# Mutations in an antibody Fv modeled against a Haloarcula protein

The target was a halobacterial output domain-containing protein from Haloarcula.

Target sequence: MKRPVDPSTPVHIAVKETIAALEDCHPTQLGSLEMVVDGERLDAVLDAPSEELPMLFQYCGYTVSVDDTGTLCVEN

Starting Fv, numbered sequentially along each chain: VH: QVHLVQSGAEVKKPGASVKVSCKASGYSVRYHAIHWVRQAPGQRLEWMGWIHLGRDATRYSQKFQDRVTITRDTSASTAYMELSSLRSEDTAVYYCALIDSRTDYPALSIWGQGTMVTVSS VL: DIVMTQSPDSLAVSLGERATINCKSSQNLSYLSPGVIRLAWYQQKPGQPPKLLFYWASSRASGVPDRFSGSGSGTDFTLTISSLQAEDVAVYYCHQNLEYPYTFGGGTKVEIK

The two are predicted to dock like this:
Amino acid sequence: MKRPVDPSTPVHIAVKETIAALEDCHPTQLGSLEMVVDGERLDAVLDAPSEELPMLFQYCGYTVSVDDTGTLCVEN
Amino acid sequence: QVHLVQSGAEVKKPGASVKVSCKASGYSVRYHAIHWVRQAPGQRLEWMGWIHLGRDATRYSQKFQDRVTITRDTSASTAYMELSSLRSEDTAVYYCALIDSRTDYPALSIWGQGTMVTVSS
Amino acid sequence: DIVMTQSPDSLAVSLGERATINCKSSQNLSYLSPGVIRLAWYQQKPGQPPKLLFYWASSRASGVPDRFSGSGSGTDFTLTISSLQAEDVAVYYCHQNLEYPYTFGGGTKVEIK
């Protein structure tokens, strides 16, 4: 799944909502995102130097990436 | 904790403009969008738009787009809302608010104290 | 624009009794899937800014007493105060942040009977 992140929404919230949708569950049923990525670093991703992008991590069995255009990509 | 402090009450005449400030303080405020929401006496809350403090990104409600300008000073952690061509129906409390990035709440959870703007002849 | 309609406009409830507030949206508030709902509830007392009570329709914000509960999905939502306390006298608003412009309900004023 690939989608832009609304700039008014913290990126970590957008990640949780997207994966909850893919899992067809409530976001509160997902495991802790803080166990796999620093939430502040993730929320700052759109200010990151281009050589540090895309930001990549594994969460709930998905590969999650955020690129320099603010696009969220979630793949199994 | 993030806090939002707004400028003081204003009394304006019809046709004037008003500029309300909202200073954010606390942890990592530059990664937040500041929303502007107004409430006329006895009326529902009405969303006006937002500006991101750290990025060049802004959104306006179509209703206000012709008269409202939302700006920022990132180094001062401050957002501004300017409403022009004021009418008596613009008399309201103007709030700034944000989604706190330290929580999982996809909702406006931190609010300024409000700024009363009174438009009278 | 998504229209948010609350009922009743005002509600008088005896201390310790149940208060029930309804909110109906003109469109489904599910974001991506039925389990992710862009609906929030706010409490507002005179002279104060709104206070967040619930997000994702039923998820309680920190510091909100257990007597409050949020429920619903799709277009129909409910805020319930199981045992009304004096400090619960306020106006309650539902709010959607699914689509721009973000919109609020007209409010429900809760008073002690």

All structures and effects on binding were computed, and none was tested experimentally.

## VH serine 101 to isoleucine, VL tryptophan 56 to glutamine

VH Ser101 rested on target Pro10, while VL Trp56 hydrogen-bonded to target Glu17 and covered His26, Pro27 and Thr28. The design tied with the start in the prediction. Ile101 added target Asp43, but Gln56 kept only His26 and Pro27, so a gain may have offset a loss.

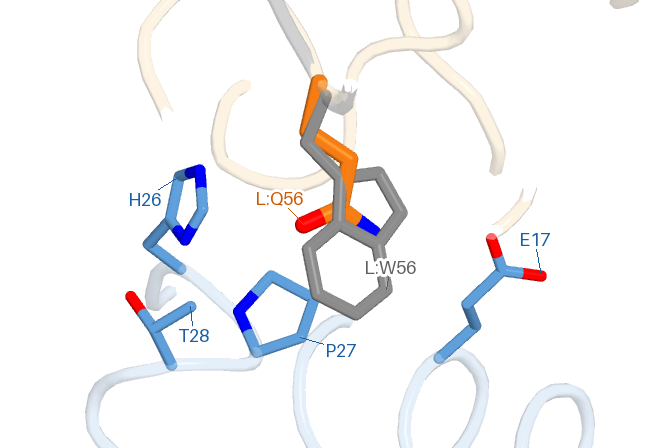
VL tryptophan 56 to glutamine beside target Glu17, His26, Pro27 and Thr28, with the old side chain gray, the new one orange and target residues blue. In every panel, a dashed line is a polar contact in that particular model; a bond that most other predictions lack is treated as absent in the text.

## VL leucine 32 to tyrosine

VL Leu32 touched target Arg3, Thr18 and Ala21. The score was essentially unchanged. Tyr32 kept only Arg3, while VH His52 gained target Pro7, suggesting that the lost contacts were dispensable or compensated.

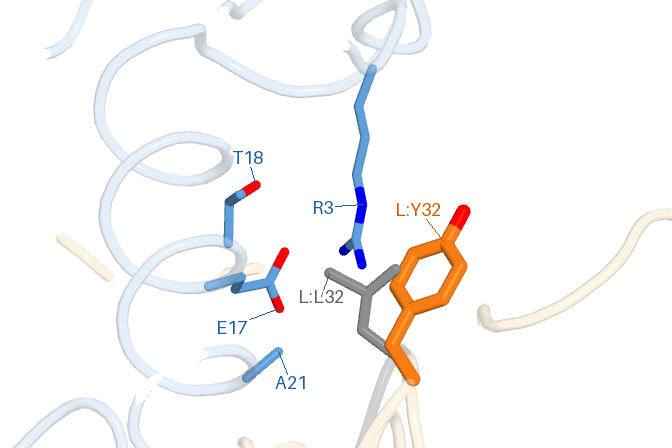
VL leucine 32 to tyrosine, with target Arg3, Glu17, Thr18 and Ala21.

## VH serine 101 to threonine

VH Ser101 lay against target Pro10. Threonine made no difference to the prediction; its extra methyl group found no new partner.

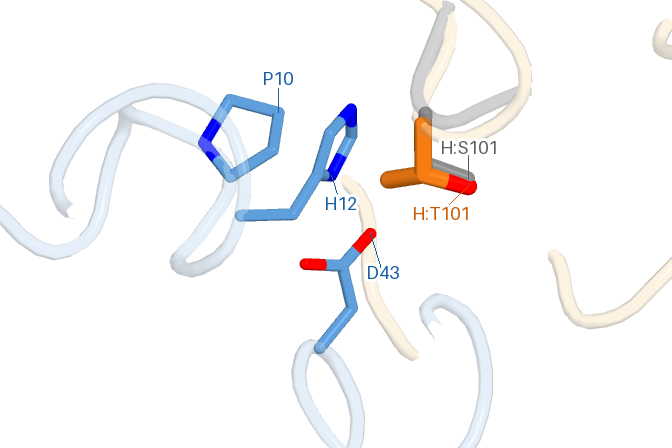
VH serine 101 to threonine, with target Pro10, His12 and Asp43.

## VH serine 101 to tyrosine, VL glycine 35 to threonine

VH Ser101 contacted target Pro10, and VL Gly35 only grazed target Cys25, His26 and Pro27. The pair came out ahead in the prediction and became the running best. Tyr101 added target Glu40 and a backbone hydrogen bond to His12, while Thr35 hydrogen-bonded to the Cys25 backbone. Either may have helped, despite lost packing at VH Ala57 and Pro106.

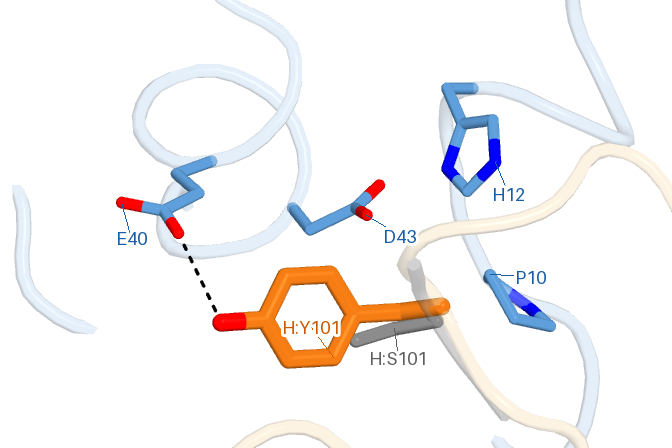
VH serine 101 to tyrosine, with target Pro10, His12, Glu40 and Asp43.

## VL serine 58 to aspartate

VL Ser58 brushed target His26. The design scored level with the running best. Asp58 hydrogen-bonded to His26, perhaps only repaying the cost of shedding water from a carboxylate.

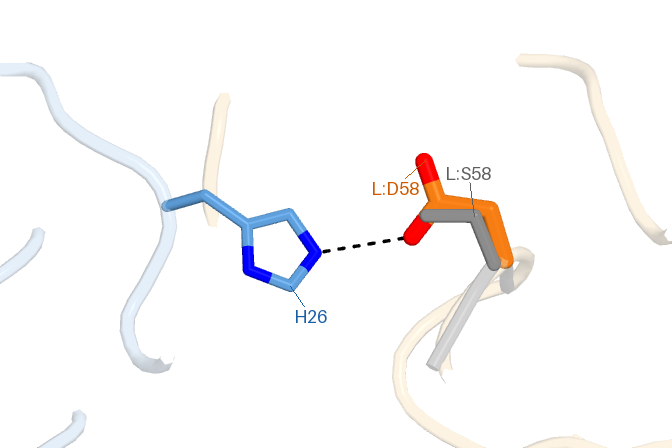
VL serine 58 to aspartate, with target His26.

## VH proline 106 to leucine

VH Pro106 made marginal contact with target Ile13 and Glu17. The prediction held steady. Leu106 settled against Ile13, but this hydrophobic pairing apparently added little.

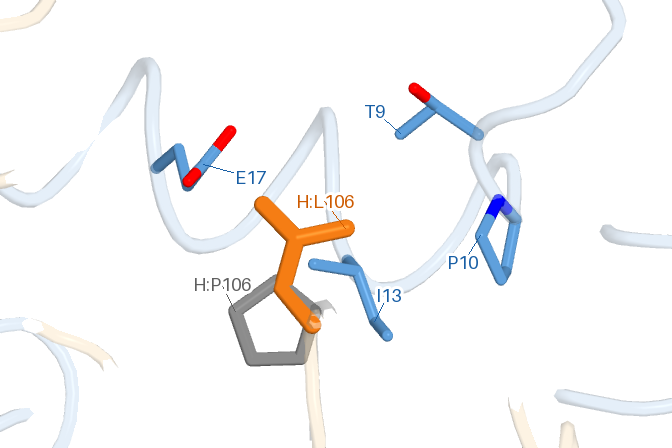
VH proline 106 to leucine, with target Thr9, Pro10, Ile13 and Glu17.

## VH isoleucine 99 to leucine, VL valine 36 to alanine

VH Ile99 sat on target Pro10, and VL Val36 against target Glu17, Ala20, Ala21 and Pro27. This design was inferior by the score. Leu99 retained Pro10, though VH Tyr101 lost it, and Ala36 reached only Glu17. Underfilling a largely nonpolar patch was a plausible cause, but neither mutation was tested alone.

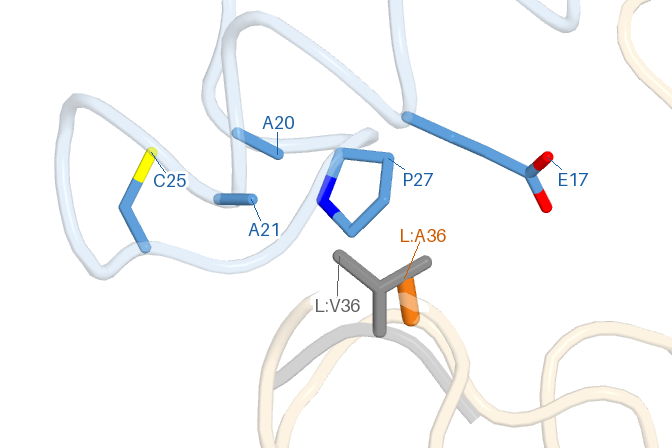
VL valine 36 to alanine, with target Glu17, Ala20, Ala21, Cys25 and Pro27.

## VL serine 59 to asparagine

VL Ser59 hydrogen-bonded to target His26. The design neither gained nor lost in the prediction. Asn59 merely skimmed target Thr28, but VL Thr35 formed a backbone hydrogen bond to His26, possibly compensating.

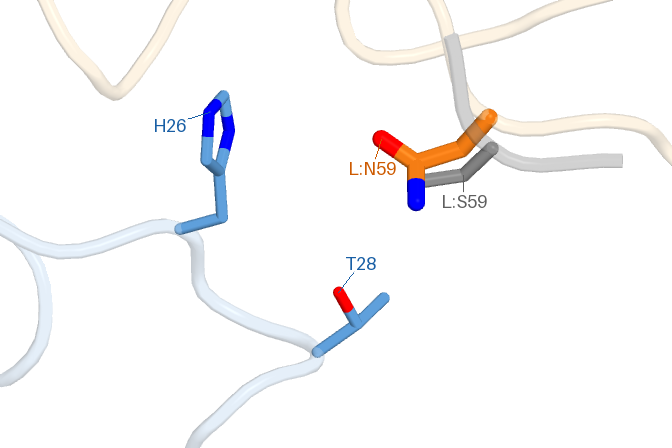
VL serine 59 to asparagine, with target His26 and Thr28.

## VL leucine 98 to alanine

VL Leu98 had no persistent target contact. Alanine proved superior by the score and joined the running best. It made no steady contact either, but VL Arg38 gained a hydrogen bond to target Thr9, VL Leu32 traded Thr18 for Glu17, and VH Ala57 regained Pro7. The smaller side chain may have let nearby loops settle differently.

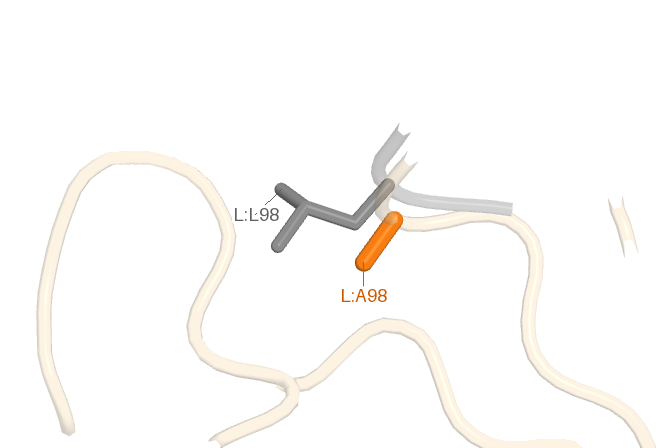
VL leucine 98 to alanine, with no target residue close enough to draw.

## VH tyrosine 31 to isoleucine, VL tyrosine 100 to lysine

VH Tyr31 lay on target Ala44 and hydrogen-bonded to Asp47; VL Tyr100 hydrogen-bonded to target Asp6 and Ser8. The pair fell behind the running best in the prediction. Ile31 touched Asp43 and Ala44, and Lys100 formed a salt bridge with Asp6. These apparently could not replace the tyrosines' bonds, or two others that vanished: VH Arg30 to Asp47 and VL Tyr102 to Ser8.

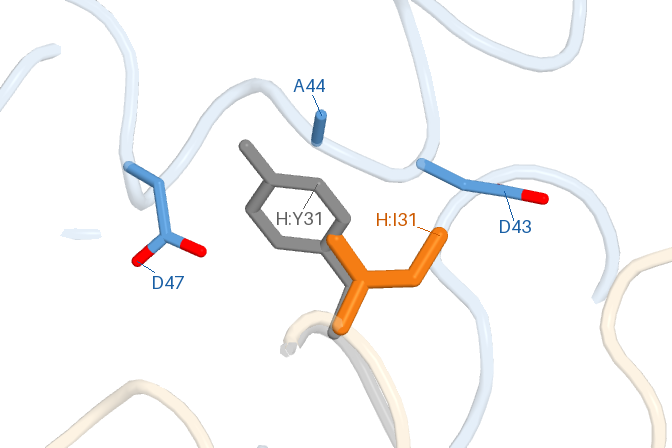
VH tyrosine 31 to isoleucine, with target Asp43, Ala44 and Asp47.

## VH tyrosine 101 to serine, VL threonine 35 to glycine

VH Tyr101 touched target Pro10, Asp43 and His12, and VL Thr35 touched target Asp24 and Cys25. Restoring both starting residues left the score about the same, and the running best kept Tyr101 and Thr35. Ser101 held only Pro10, and Gly35 made glancing contacts. The earlier advantage thus seemed less important once VL Ala98 was present.

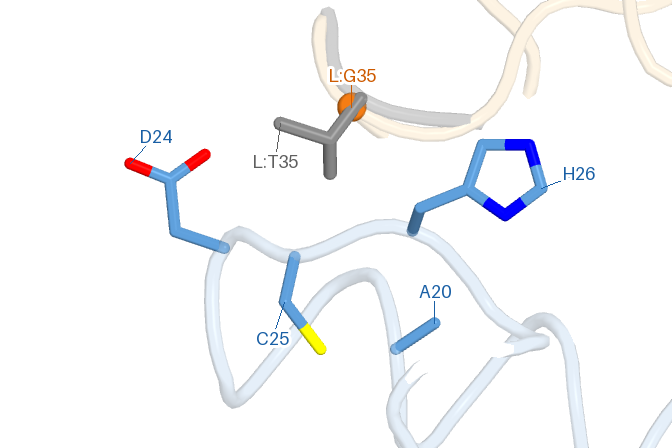
VL threonine 35 to glycine, with target Ala20, Asp24, Cys25 and His26.

## VL threonine 35 to glutamate, VL serine 59 to glycine

VL Thr35 met target Asp24 and bonded to the Cys25 backbone, while VL Ser59 grazed target His26 and Thr28. The prediction was a draw. Glu35 kept the packing without the bond, Gly59 remained peripheral, and VL Ser58 gained a bond to His26. Both positions appeared tolerant.

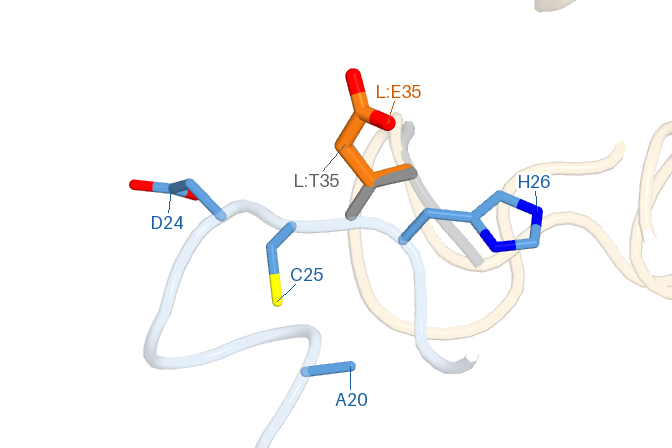
VL threonine 35 to glutamate, with target Ala20, Asp24, Cys25 and His26.

## VH tyrosine 31 to lysine, VL tryptophan 56 to isoleucine

VH Tyr31 engaged target Ala44 and Asp47, and VL Trp56 spanned target Glu17, His26, Pro27 and Thr28. The design came out behind in the prediction. Lys31 kept Ala44 and bonded to the Glu40 backbone, while Ile56 retained only Pro27. The VH Arg30 salt bridge disappeared again, suggesting that Tyr31 helped position it, although losing the broad indole ring may also have mattered.

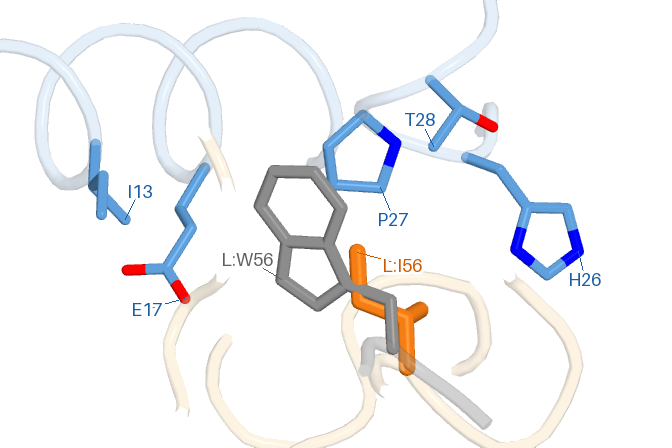
VL tryptophan 56 to isoleucine, with target Ile13, Glu17, His26, Pro27 and Thr28.

## VH alanine 33 to tyrosine, VL threonine 35 to asparagine

VH Ala33 touched target Ser8, and VL Thr35 target Asp24 and Cys25. By the score, this design was far inferior. Tyr33 bonded to the Pro7 backbone and Asn35 to Asp24, but VH His52 and Ala57 lost Pro7, and VH Tyr31 lost its Asp47 bond. Given the earlier tolerance at VL position 35, crowding by Tyr33 was the likelier, though unisolated, cause.

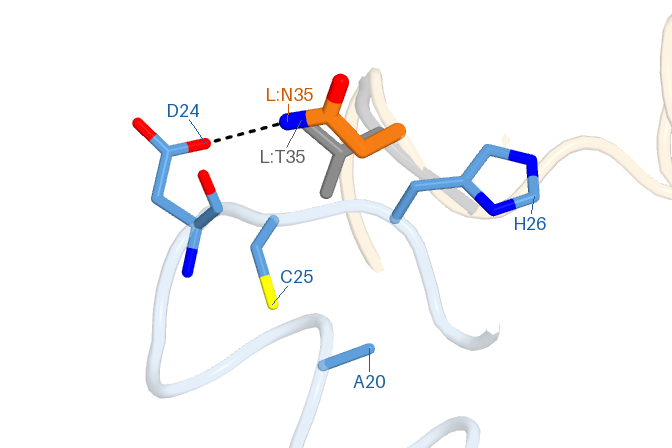
VL threonine 35 to asparagine, with target Ala20, Asp24, Cys25 and His26.

## VL valine 36 to isoleucine

VL Val36 contacted target Glu17, Ala20 and Pro27. Isoleucine performed comparably in the prediction. It also reached Ala21, but valine probably filled the patch adequately already.

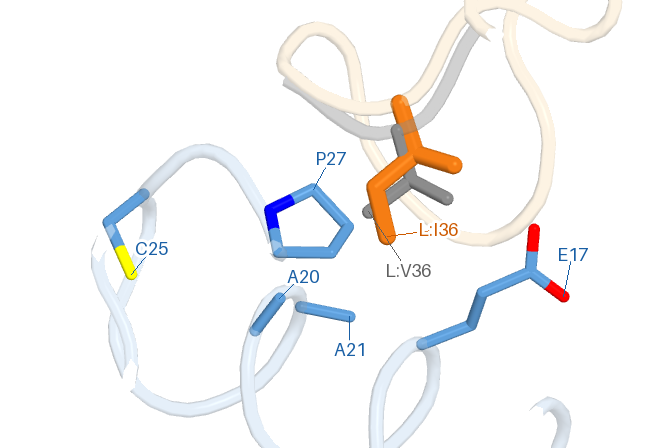
VL valine 36 to isoleucine, with target Glu17, Ala20, Ala21, Cys25 and Pro27.

## VH alanine 33 to proline, VH serine 109 to glycine

VH Ala33 rested on target Ser8, and VH Ser109 had no lasting contact. The pair moved ahead in the prediction and became the running best. Pro33 added target Pro7, VH His32 gained Pro10 and Asp43, and Gly109 still had no steady partner. A compact, rigid proline may have shaped the loop favorably, though an indirect contribution from glycine remained possible.

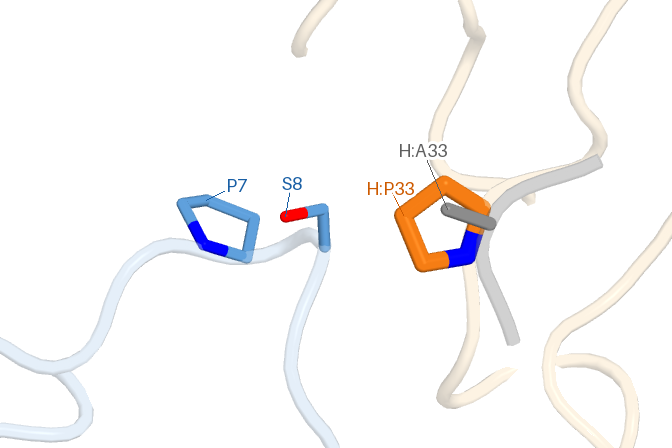
VH alanine 33 to proline, with target Pro7 and Ser8.

## VH proline 106 to asparagine, VH alanine 107 to glycine

VH Pro106 lay against target Ile13, while VH Ala107 had no regular partner. The design was on a par with the running best by the score and was not kept. Asn106 retained Ile13 and hydrogen-bonded to Glu17, and Gly107 gained nothing. The bond may have been redundant, since VL Arg38 and Trp56 already engaged Glu17.

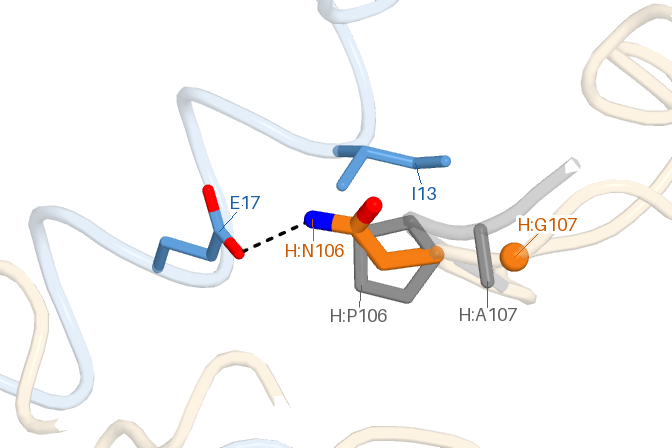
VH proline 106 to asparagine and VH alanine 107 to glycine, with target Ile13 and Glu17.

## The best design and the target's preferences

The best design carried VH Pro33, Tyr101 and Gly109 with VL Thr35 and Ala98. It came out far ahead of the start in the prediction, with a confidently modeled interface.

Final sequence: VH: QVHLVQSGAEVKKPGASVKVSCKASGYSVRYHPIHWVRQAPGQRLEWMGWIHLGRDATRYSQKFQDRVTITRDTSASTAYMELSSLRSEDTAVYYCALIDYRTDYPALGIWGQGTMVTVSS VL: DIVMTQSPDSLAVSLGERATINCKSSQNLSYLSPTVIRLAWYQQKPGQPPKLLFYWASSRASGVPDRFSGSGSGTDFTLTISSLQAEDVAVYYCHQNAEYPYTFGGGTKVEIK

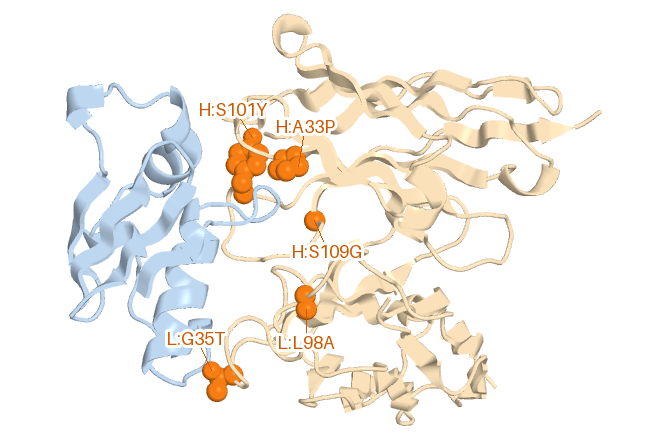
The final complex, with the target pale blue, the binder pale orange and side chains differing from the start as orange spheres.

The predictions favored keeping the partners of the target's charged residues: VH Arg30 and Tyr31 at Asp47, VH Asp104 at Lys16, and VL Arg38 and Trp56 at Glu17. The arginines and aspartate were never varied, so their value was inferred from contacts alone. Around target Asp6 to Pro10, the favored arrangement combined aromatics (VH Trp50, VL Tyr100 and Tyr102) with VH Ile99 and a compact residue at VH position 33. Target Ala20 and Pro27 suited valine or isoleucine at VL position 36. Away from the target, alanine was preferred to leucine at VL position 98.

VH positions 101 and 106 and VL positions 32, 35, 58 and 59 tolerated substitution, and extra hydrogen bonds did not reliably help. On the evidence of paired mutations, the predictions argued against bulk at VH position 33, shrinking VL Val36, and exchanging VH Tyr31 or VL Tyr100 for aliphatic or basic residues, even beside the target's acidic groups.